Researcher: The target is Rho GTPase-activating protein 20-like isoform X1, from Murinae.

Target sequence: MQYLTCTREDLSPDMETLGEKGTLLDDRPRNLLFQGSVALRRGWRRKKYHFFLFTDVLVVSKNIHRKKFKIKDIIPLRYLWISDSADLLGGDNRIACKSIILFWPMEKLVATFRTKEEKKWWYFFLQRSITNAKKRG

Starting nanobody, numbered sequentially along the chain: QVQLVESGGGLVQPGRSLRLSCAASGYTISNYFMAWYRQAPGKQRELVASIDDEGSTLYADSVKGRFTISRDNGKNTVYLQMNSLKPEDTAVYYCNVGEYDYWGQGTQVTVSS

Predicted complex (target, then binder):
């Protein structure tokens, strides 16, 4: 299990550590595009995780102490779809309005953010990155 | 063909200001969010600021209150006003278009006494 170590000021992951781990689409430069805390629903429990969005993958991680993160999942963007449709998210509008559903083969995950504005920016960055990754084929 | 050209970088003393520009060609920016990123030597590229098509903005904590992103859709250009510059702001600054993952060549900002 690999860990991501971030600097004190920006919490950016160590590029060498991720490069050794995340080789799924390793034919082009991998840039960190966006990151932040997220509450994830796996089953009916909601727990705090951290997303690192790269050019080709979304890394799902958990902060274990200070600036160290344990990688929980690496999701290739070319196989990822997202939606913020209220019909797909279920009935509680207070949670749904700040949530995004993520789909990839055999998997579904609901991500909930602290505010509607944080969710909006995550949707913008995710959709842009997914669209670009799928154009590469 | 979409092109993004950054300009306005330079060498300045701490506490001074610079204004970066990003001129877009090959499409109209008015319907997209735009972002500024920076990359210091040996570090990953990081988000500095973004602005959506309605003018709503997002800033990294390290630059809040010092940097201002803006857009001029008539000139098809996005700006980054950088005030109270610190040595830690030294980096190559890149602009990036929202809907497509296009990058400019970058402009160097060096803050040094």

Modeller: Every structure and change in binding here is a prediction, not a measurement.

Researcher: Would I51R+S56Q, in the binder's CDR2, tighten or loosen its grip on the target?

Modeller: Loosen it, by prediction. Ile51 only grazes target Trp121, and arginine there finds no lasting partner. The longer Gln56 hydrogen-bonds to target Lys120, which serine hardly reaches. Elsewhere, binder Lys43 meets target Arg8, but binder Phe33 loses target Trp121. Neither mutation can be blamed alone.

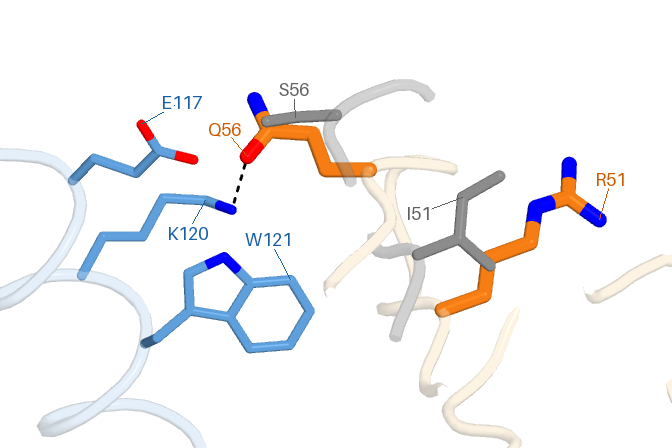
I51R+S56Q is shown with old side chains gray, new ones orange, and target Glu117, Lys120 and Trp121 blue. The close-ups each come from a single predicted structure, whose polar contacts are dashed; the text counts only contacts that most of the models share.

Researcher: Can I order G98V, in CDR3, without worrying about losing binding?

Modeller: No, predicted binding drops sharply. The glycine backbone hydrogen-bonds to target Arg128. Valine gives that up and rests against target Phe125, while binder Phe33 loses both residues and binder Asp52 leaves target Phe124. A branched side chain probably crowds this spot.

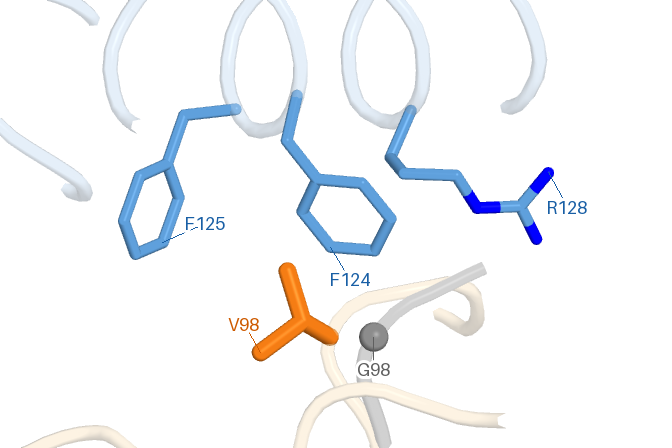
G98V is shown with target Phe124, Phe125 and Arg128.

Researcher: Good or bad for binding: D101N, also in CDR3?

Modeller: Very bad, the predictions say. Asp101 lies against target Asn132, and the variant cannot be placed reliably on the target. Asparagine is similar in size but neutral, so the charge may matter for a side chain this small, though the contacts don't establish that.

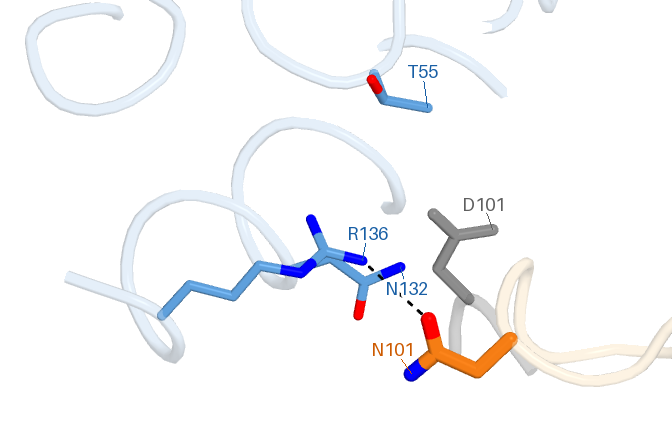
D101N is shown with target Thr55, Asn132 and Arg136.

Researcher: Tell me plainly whether T57L+L58V, in CDR2, helps or harms binding.

Modeller: It harms predicted binding severely. Thr57 only skims the target, whereas Leu58 sits against target Phe34 and Trp121. The variant has no dependable binding arrangement. The shorter valine may fail to reach those rings, but the mutation at 57 could also be responsible.

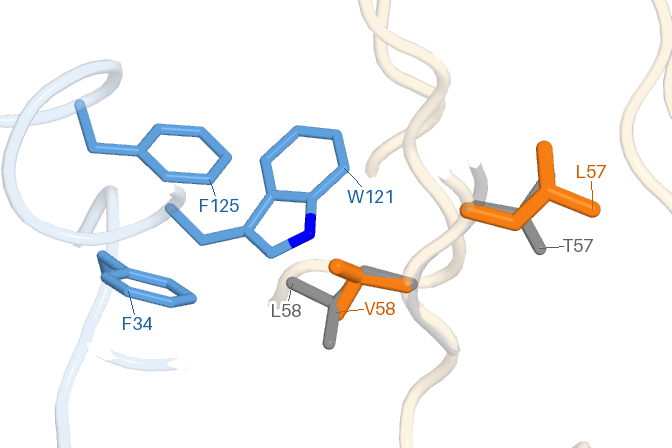
T57L+L58V is laid onto the earlier design's pose, beside target Phe34, Trp121 and Phe125.

Researcher: Would the L58T+V97T variant bind more weakly than the running best, or more strongly?

Modeller: Much more weakly, by prediction, so the starting design remains the running best. Polar threonines replace Leu58, on the target's aromatic patch, and CDR3's Val97, which brushes target Arg128. No trustworthy complex emerges. Lost hydrophobic packing is plausible, but the two effects can't be separated.

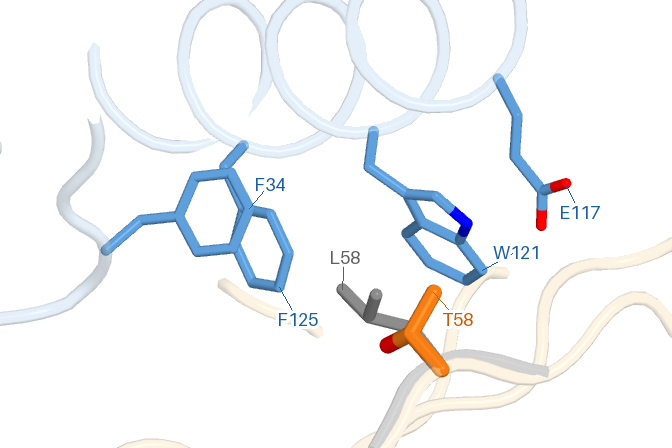
L58T is laid onto the earlier design's pose, beside target Phe34, Glu117, Trp121 and Phe125.

Researcher: Is Y32D, in CDR1, likely to be harmful to binding?

Modeller: No, it is predicted to be beneficial, and becomes the running best. Tyr32 has no consistent partner, while Asp32 forms a salt bridge with Arg128 on the target's helix. An unused position now offers a negative charge to an arginine the binder already contacts, which probably explains the gain.

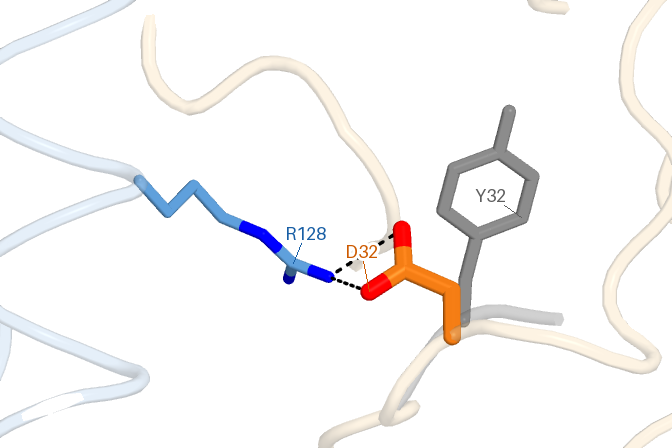
Y32D is shown with target Arg128.

Researcher: Would S50G, in CDR2, tighten or loosen the grip?

Modeller: Loosen it greatly, as modelled. Ser50 fits against target Trp121, and glycine leaves only a glancing contact. Even this small side chain seems to fill useful space beside the ring, and glycine may also make the backbone too flexible.

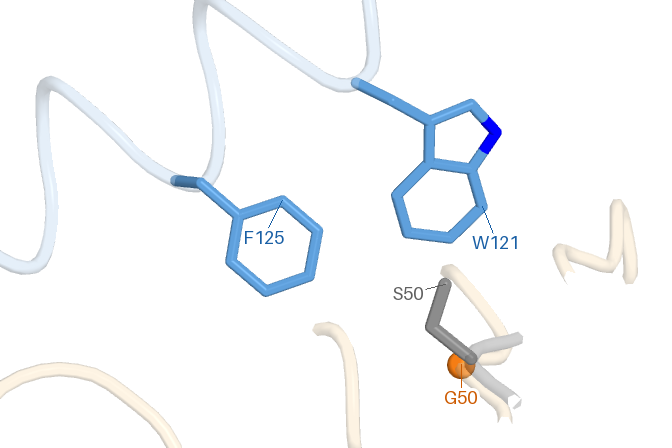
S50G is shown with target Trp121 and Phe125.

Researcher: Can I order Y100F, in CDR3, without risking binding?

Modeller: Yes, binding is expected to improve, and it joins Y32D in the running best. Phenylalanine keeps tyrosine's contacts with target Leu33, Arg128 and Ser129, adding packing against target Phe125 and a backbone hydrogen bond to target Asn132. Without the hydroxyl, the ring may settle more comfortably into this partly hydrophobic site.

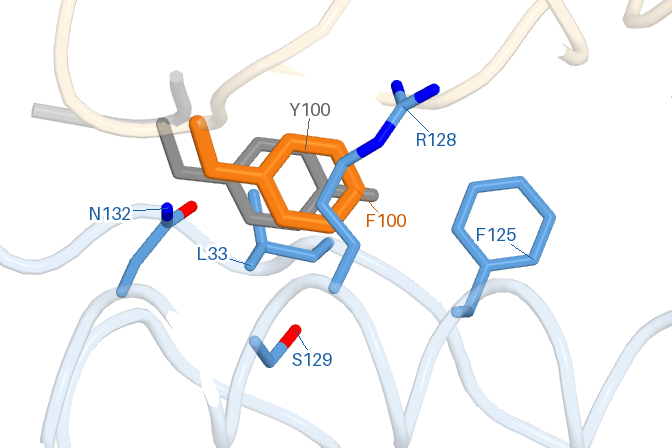
Y100F is shown with target Leu33, Phe125, Arg128, Ser129 and Asn132.

Researcher: Good or bad for binding: E99D+D101W, on either side of that phenylalanine?

Modeller: Good, by prediction, and both carry forward. Glu99 scarcely reaches the target, but Asp99 lies against target Asn132 and forms a salt bridge with target Arg136. Asp101 by now has salt bridges to target Arg28 and Arg136. Tryptophan trades those for broad packing across target Leu25, Thr55, Asp56, Asn132, Ala133 and Arg136. It also hydrogen-bonds to the backbone of target Thr55, and through its own backbone to target Arg28.

Elsewhere, binder Arg45 gains contact with target Asn31, and the backbone of binder Gly98 bonds to target Asn132. The pair may divide the work, with 99 taking over the charge pairing while 101 spans helix and loops, but the gain belongs to them jointly.

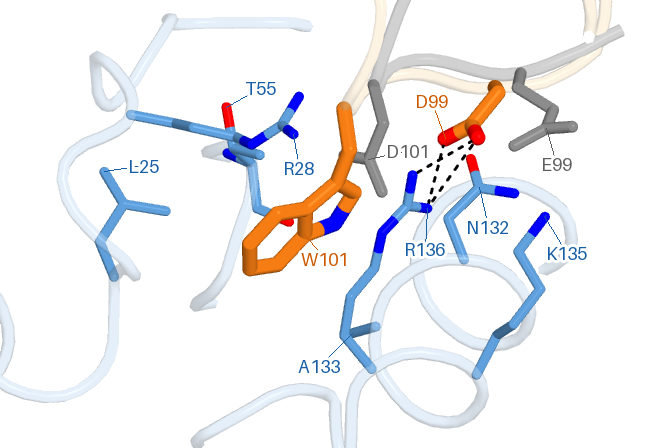
E99D+D101W is shown with target Leu25, Arg28, Thr55, Asn132, Ala133 and Arg136.

Researcher: Tell me plainly whether D99H helps or harms.

Modeller: It harms computed binding badly. Histidine loses the salt bridge to target Arg136 and merely brushes target Arg128 and Asn132. Binder Trp101 also comes away from target Leu25, Asp56 and Ala133, suggesting that Asp99 helps position the surrounding loop.

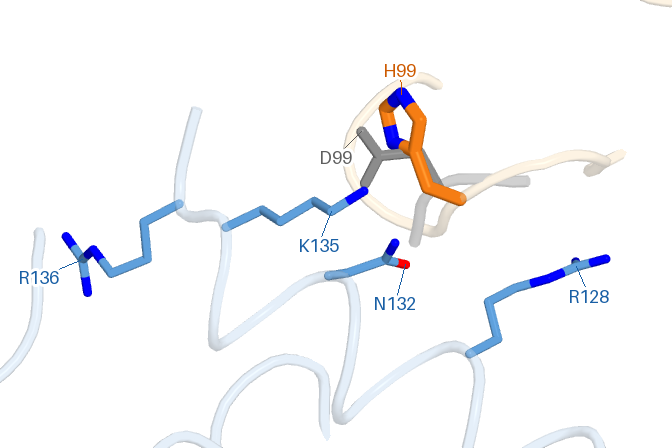
D99H is shown with target Arg128, Asn132, Lys135 and Arg136.

Researcher: Would I51Y, back in CDR2, bind more weakly than the running best, or more strongly?

Modeller: Far more weakly, the predictions suggest. Either side chain only grazes target Trp121, and the differences lie elsewhere. Binder Phe33 loses its packing on target Trp121 and its backbone bond to target Arg128, and binder Arg45 leaves target Asn31. Binder Ser56 gains a hydrogen bond to target Lys120, apparently too little to compensate.

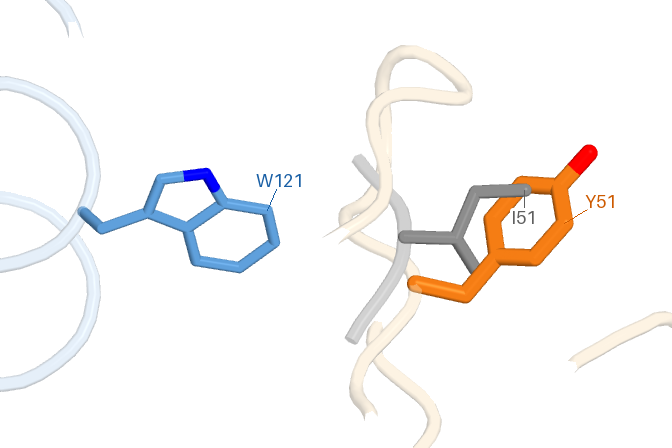
I51Y is shown with target Trp121.

Researcher: Is I51L likely to be harmful?

Modeller: Yes, it is predicted to be very harmful. Leucine has the same marginal contact with target Trp121, and binder Ser56 again reaches target Lys120. However, binder Phe33 and Asn96 lose hydrogen bonds to target Arg128, as does binder Gly98 to target Asn132. Since even an isomer fares poorly, isoleucine's exact shape probably supports the binding face from within.

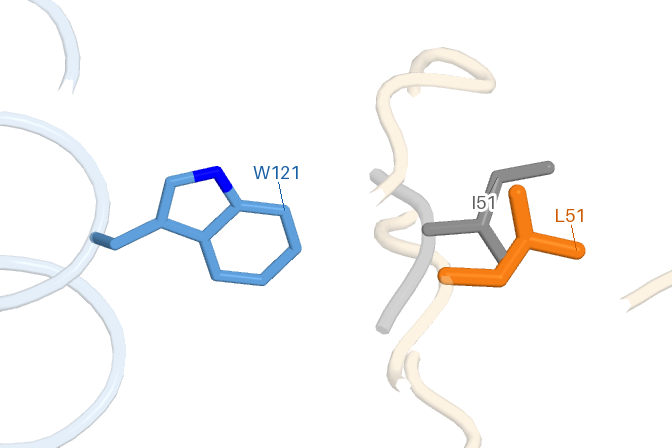
I51L is shown with target Trp121.

Researcher: Would L58I tighten or loosen the grip?

Modeller: Neither, going by the predictions, so the running best keeps leucine. Isoleucine covers the same target rings, Phe34 and Trp121. This CDR2 position seems to accept different branching when size and hydrophobic character are preserved.

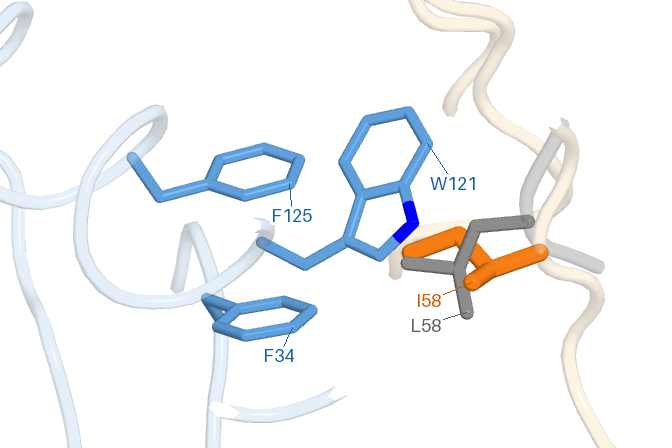
L58I is shown with target Phe34, Trp121 and Phe125.

Researcher: Can I order W101Q without worrying about losing binding?

Modeller: No, binding is expected to drop. Glutamine still touches target Asn132 and Arg136, and hydrogen-bonds to the former's backbone. But it gives up target Ala133 and the target loop residues Leu25, Arg28, Thr55 and Asp56. A slim polar side chain apparently cannot replace a broad ring, even with binder Ser56 gaining bonds to target Glu117 and Lys120.

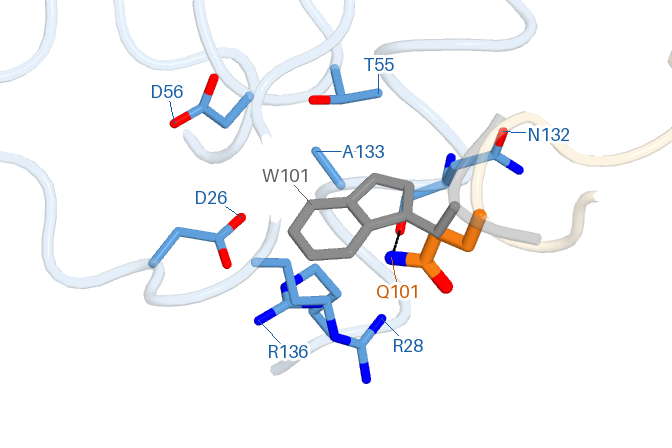
W101Q is shown with target Arg28, Thr55, Asp56, Asn132, Ala133 and Arg136.

Researcher: Good or bad for binding: D99P?

Modeller: Bad, with a large predicted loss. The variant has no reliable placement, so its contacts are unknown. Proline removes the charge that pairs with target Arg136 and restricts the CDR3 backbone, and either could matter.

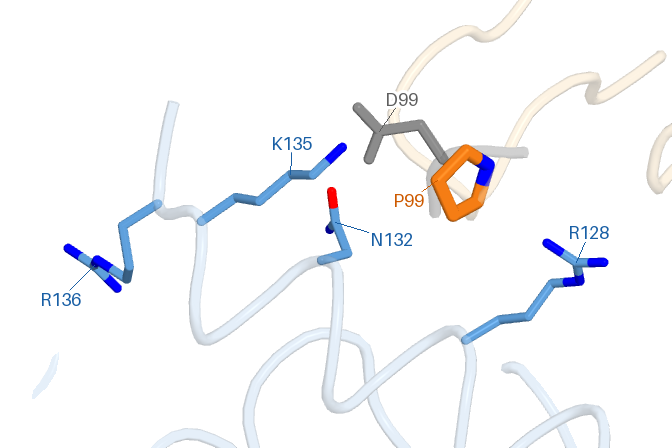
D99P is shown with target Arg128, Asn132, Lys135 and Arg136.

Researcher: Tell me plainly whether W101Y helps or harms binding.

Modeller: Neither, really: predicted binding is about level, and tryptophan stays. Tyrosine keeps the backbone bond to target Arg28 and the packing on target Thr55, Asn132, Ala133 and Arg136. It lacks the contacts with target Leu25 and Asp56 and the hydrogen bond to target Thr55, so those seem dispensable while an aromatic ring covers the rest.

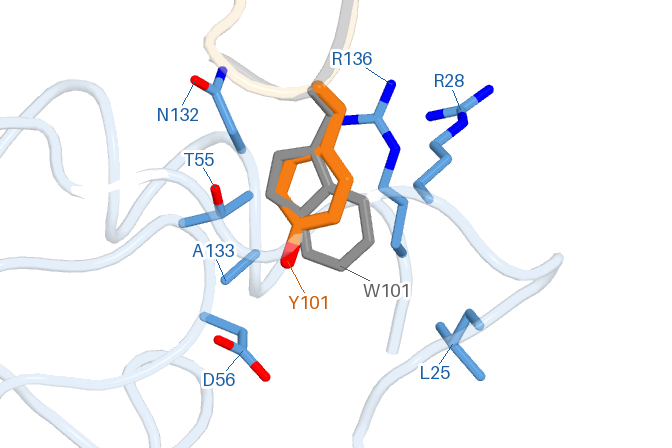
W101Y is shown with target Leu25, Arg28, Thr55, Asp56, Asn132, Ala133 and Arg136.

Researcher: Which design comes out best overall?

Modeller: The one carrying Y32D+E99D+Y100F+D101W. Its predicted binding is far better than the starting design's, and its interface is modelled with confidence.

Final sequence: QVQLVESGGGLVQPGRSLRLSCAASGYTISNDFMAWYRQAPGKQRELVASIDDEGSTLYADSVKGRFTISRDNGKNTVYLQMNSLKPEDTAVYYCNVGDFWYWGQGTQVTVSS

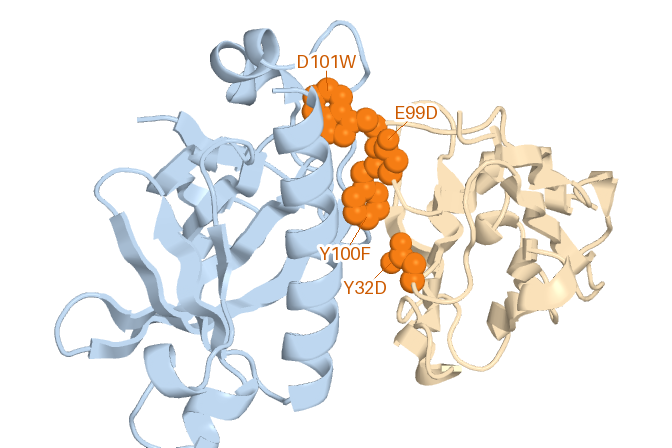
The whole final complex is shown with the target pale blue, the binder pale orange, and side chains that differ from the start as orange spheres.

Researcher: What does this target want from a binder?

Modeller: The predictions favor short acidic side chains facing the positive charges along the target's helix. Binder Asp32 pairs with target Arg128, and binder Asp99 with target Arg136. Binder Asp52 likewise pairs with target Lys120, though no variant tests it.

They also favor aromatic rings in CDR3: phenylalanine at 100, against target Leu33 and Phe125, and tryptophan or tyrosine at 101, between the helix and the loop around target Thr55. The target's aromatic patch of Phe34, Trp121, Phe124 and Phe125 is covered by binder Phe33, Leu47, Ser50 and Asp52, with leucine or isoleucine at 58.

In the binder, the predictions argue against crowding Gly98 with valine, stripping the side chain from Ser50, putting histidine or proline at 99, or using a neutral amide at 101. Smaller residues at 58 are suspect, although they appear only in paired mutations. Ile51 is best kept, because it appears to hold other contacts in place while hardly touching the target itself.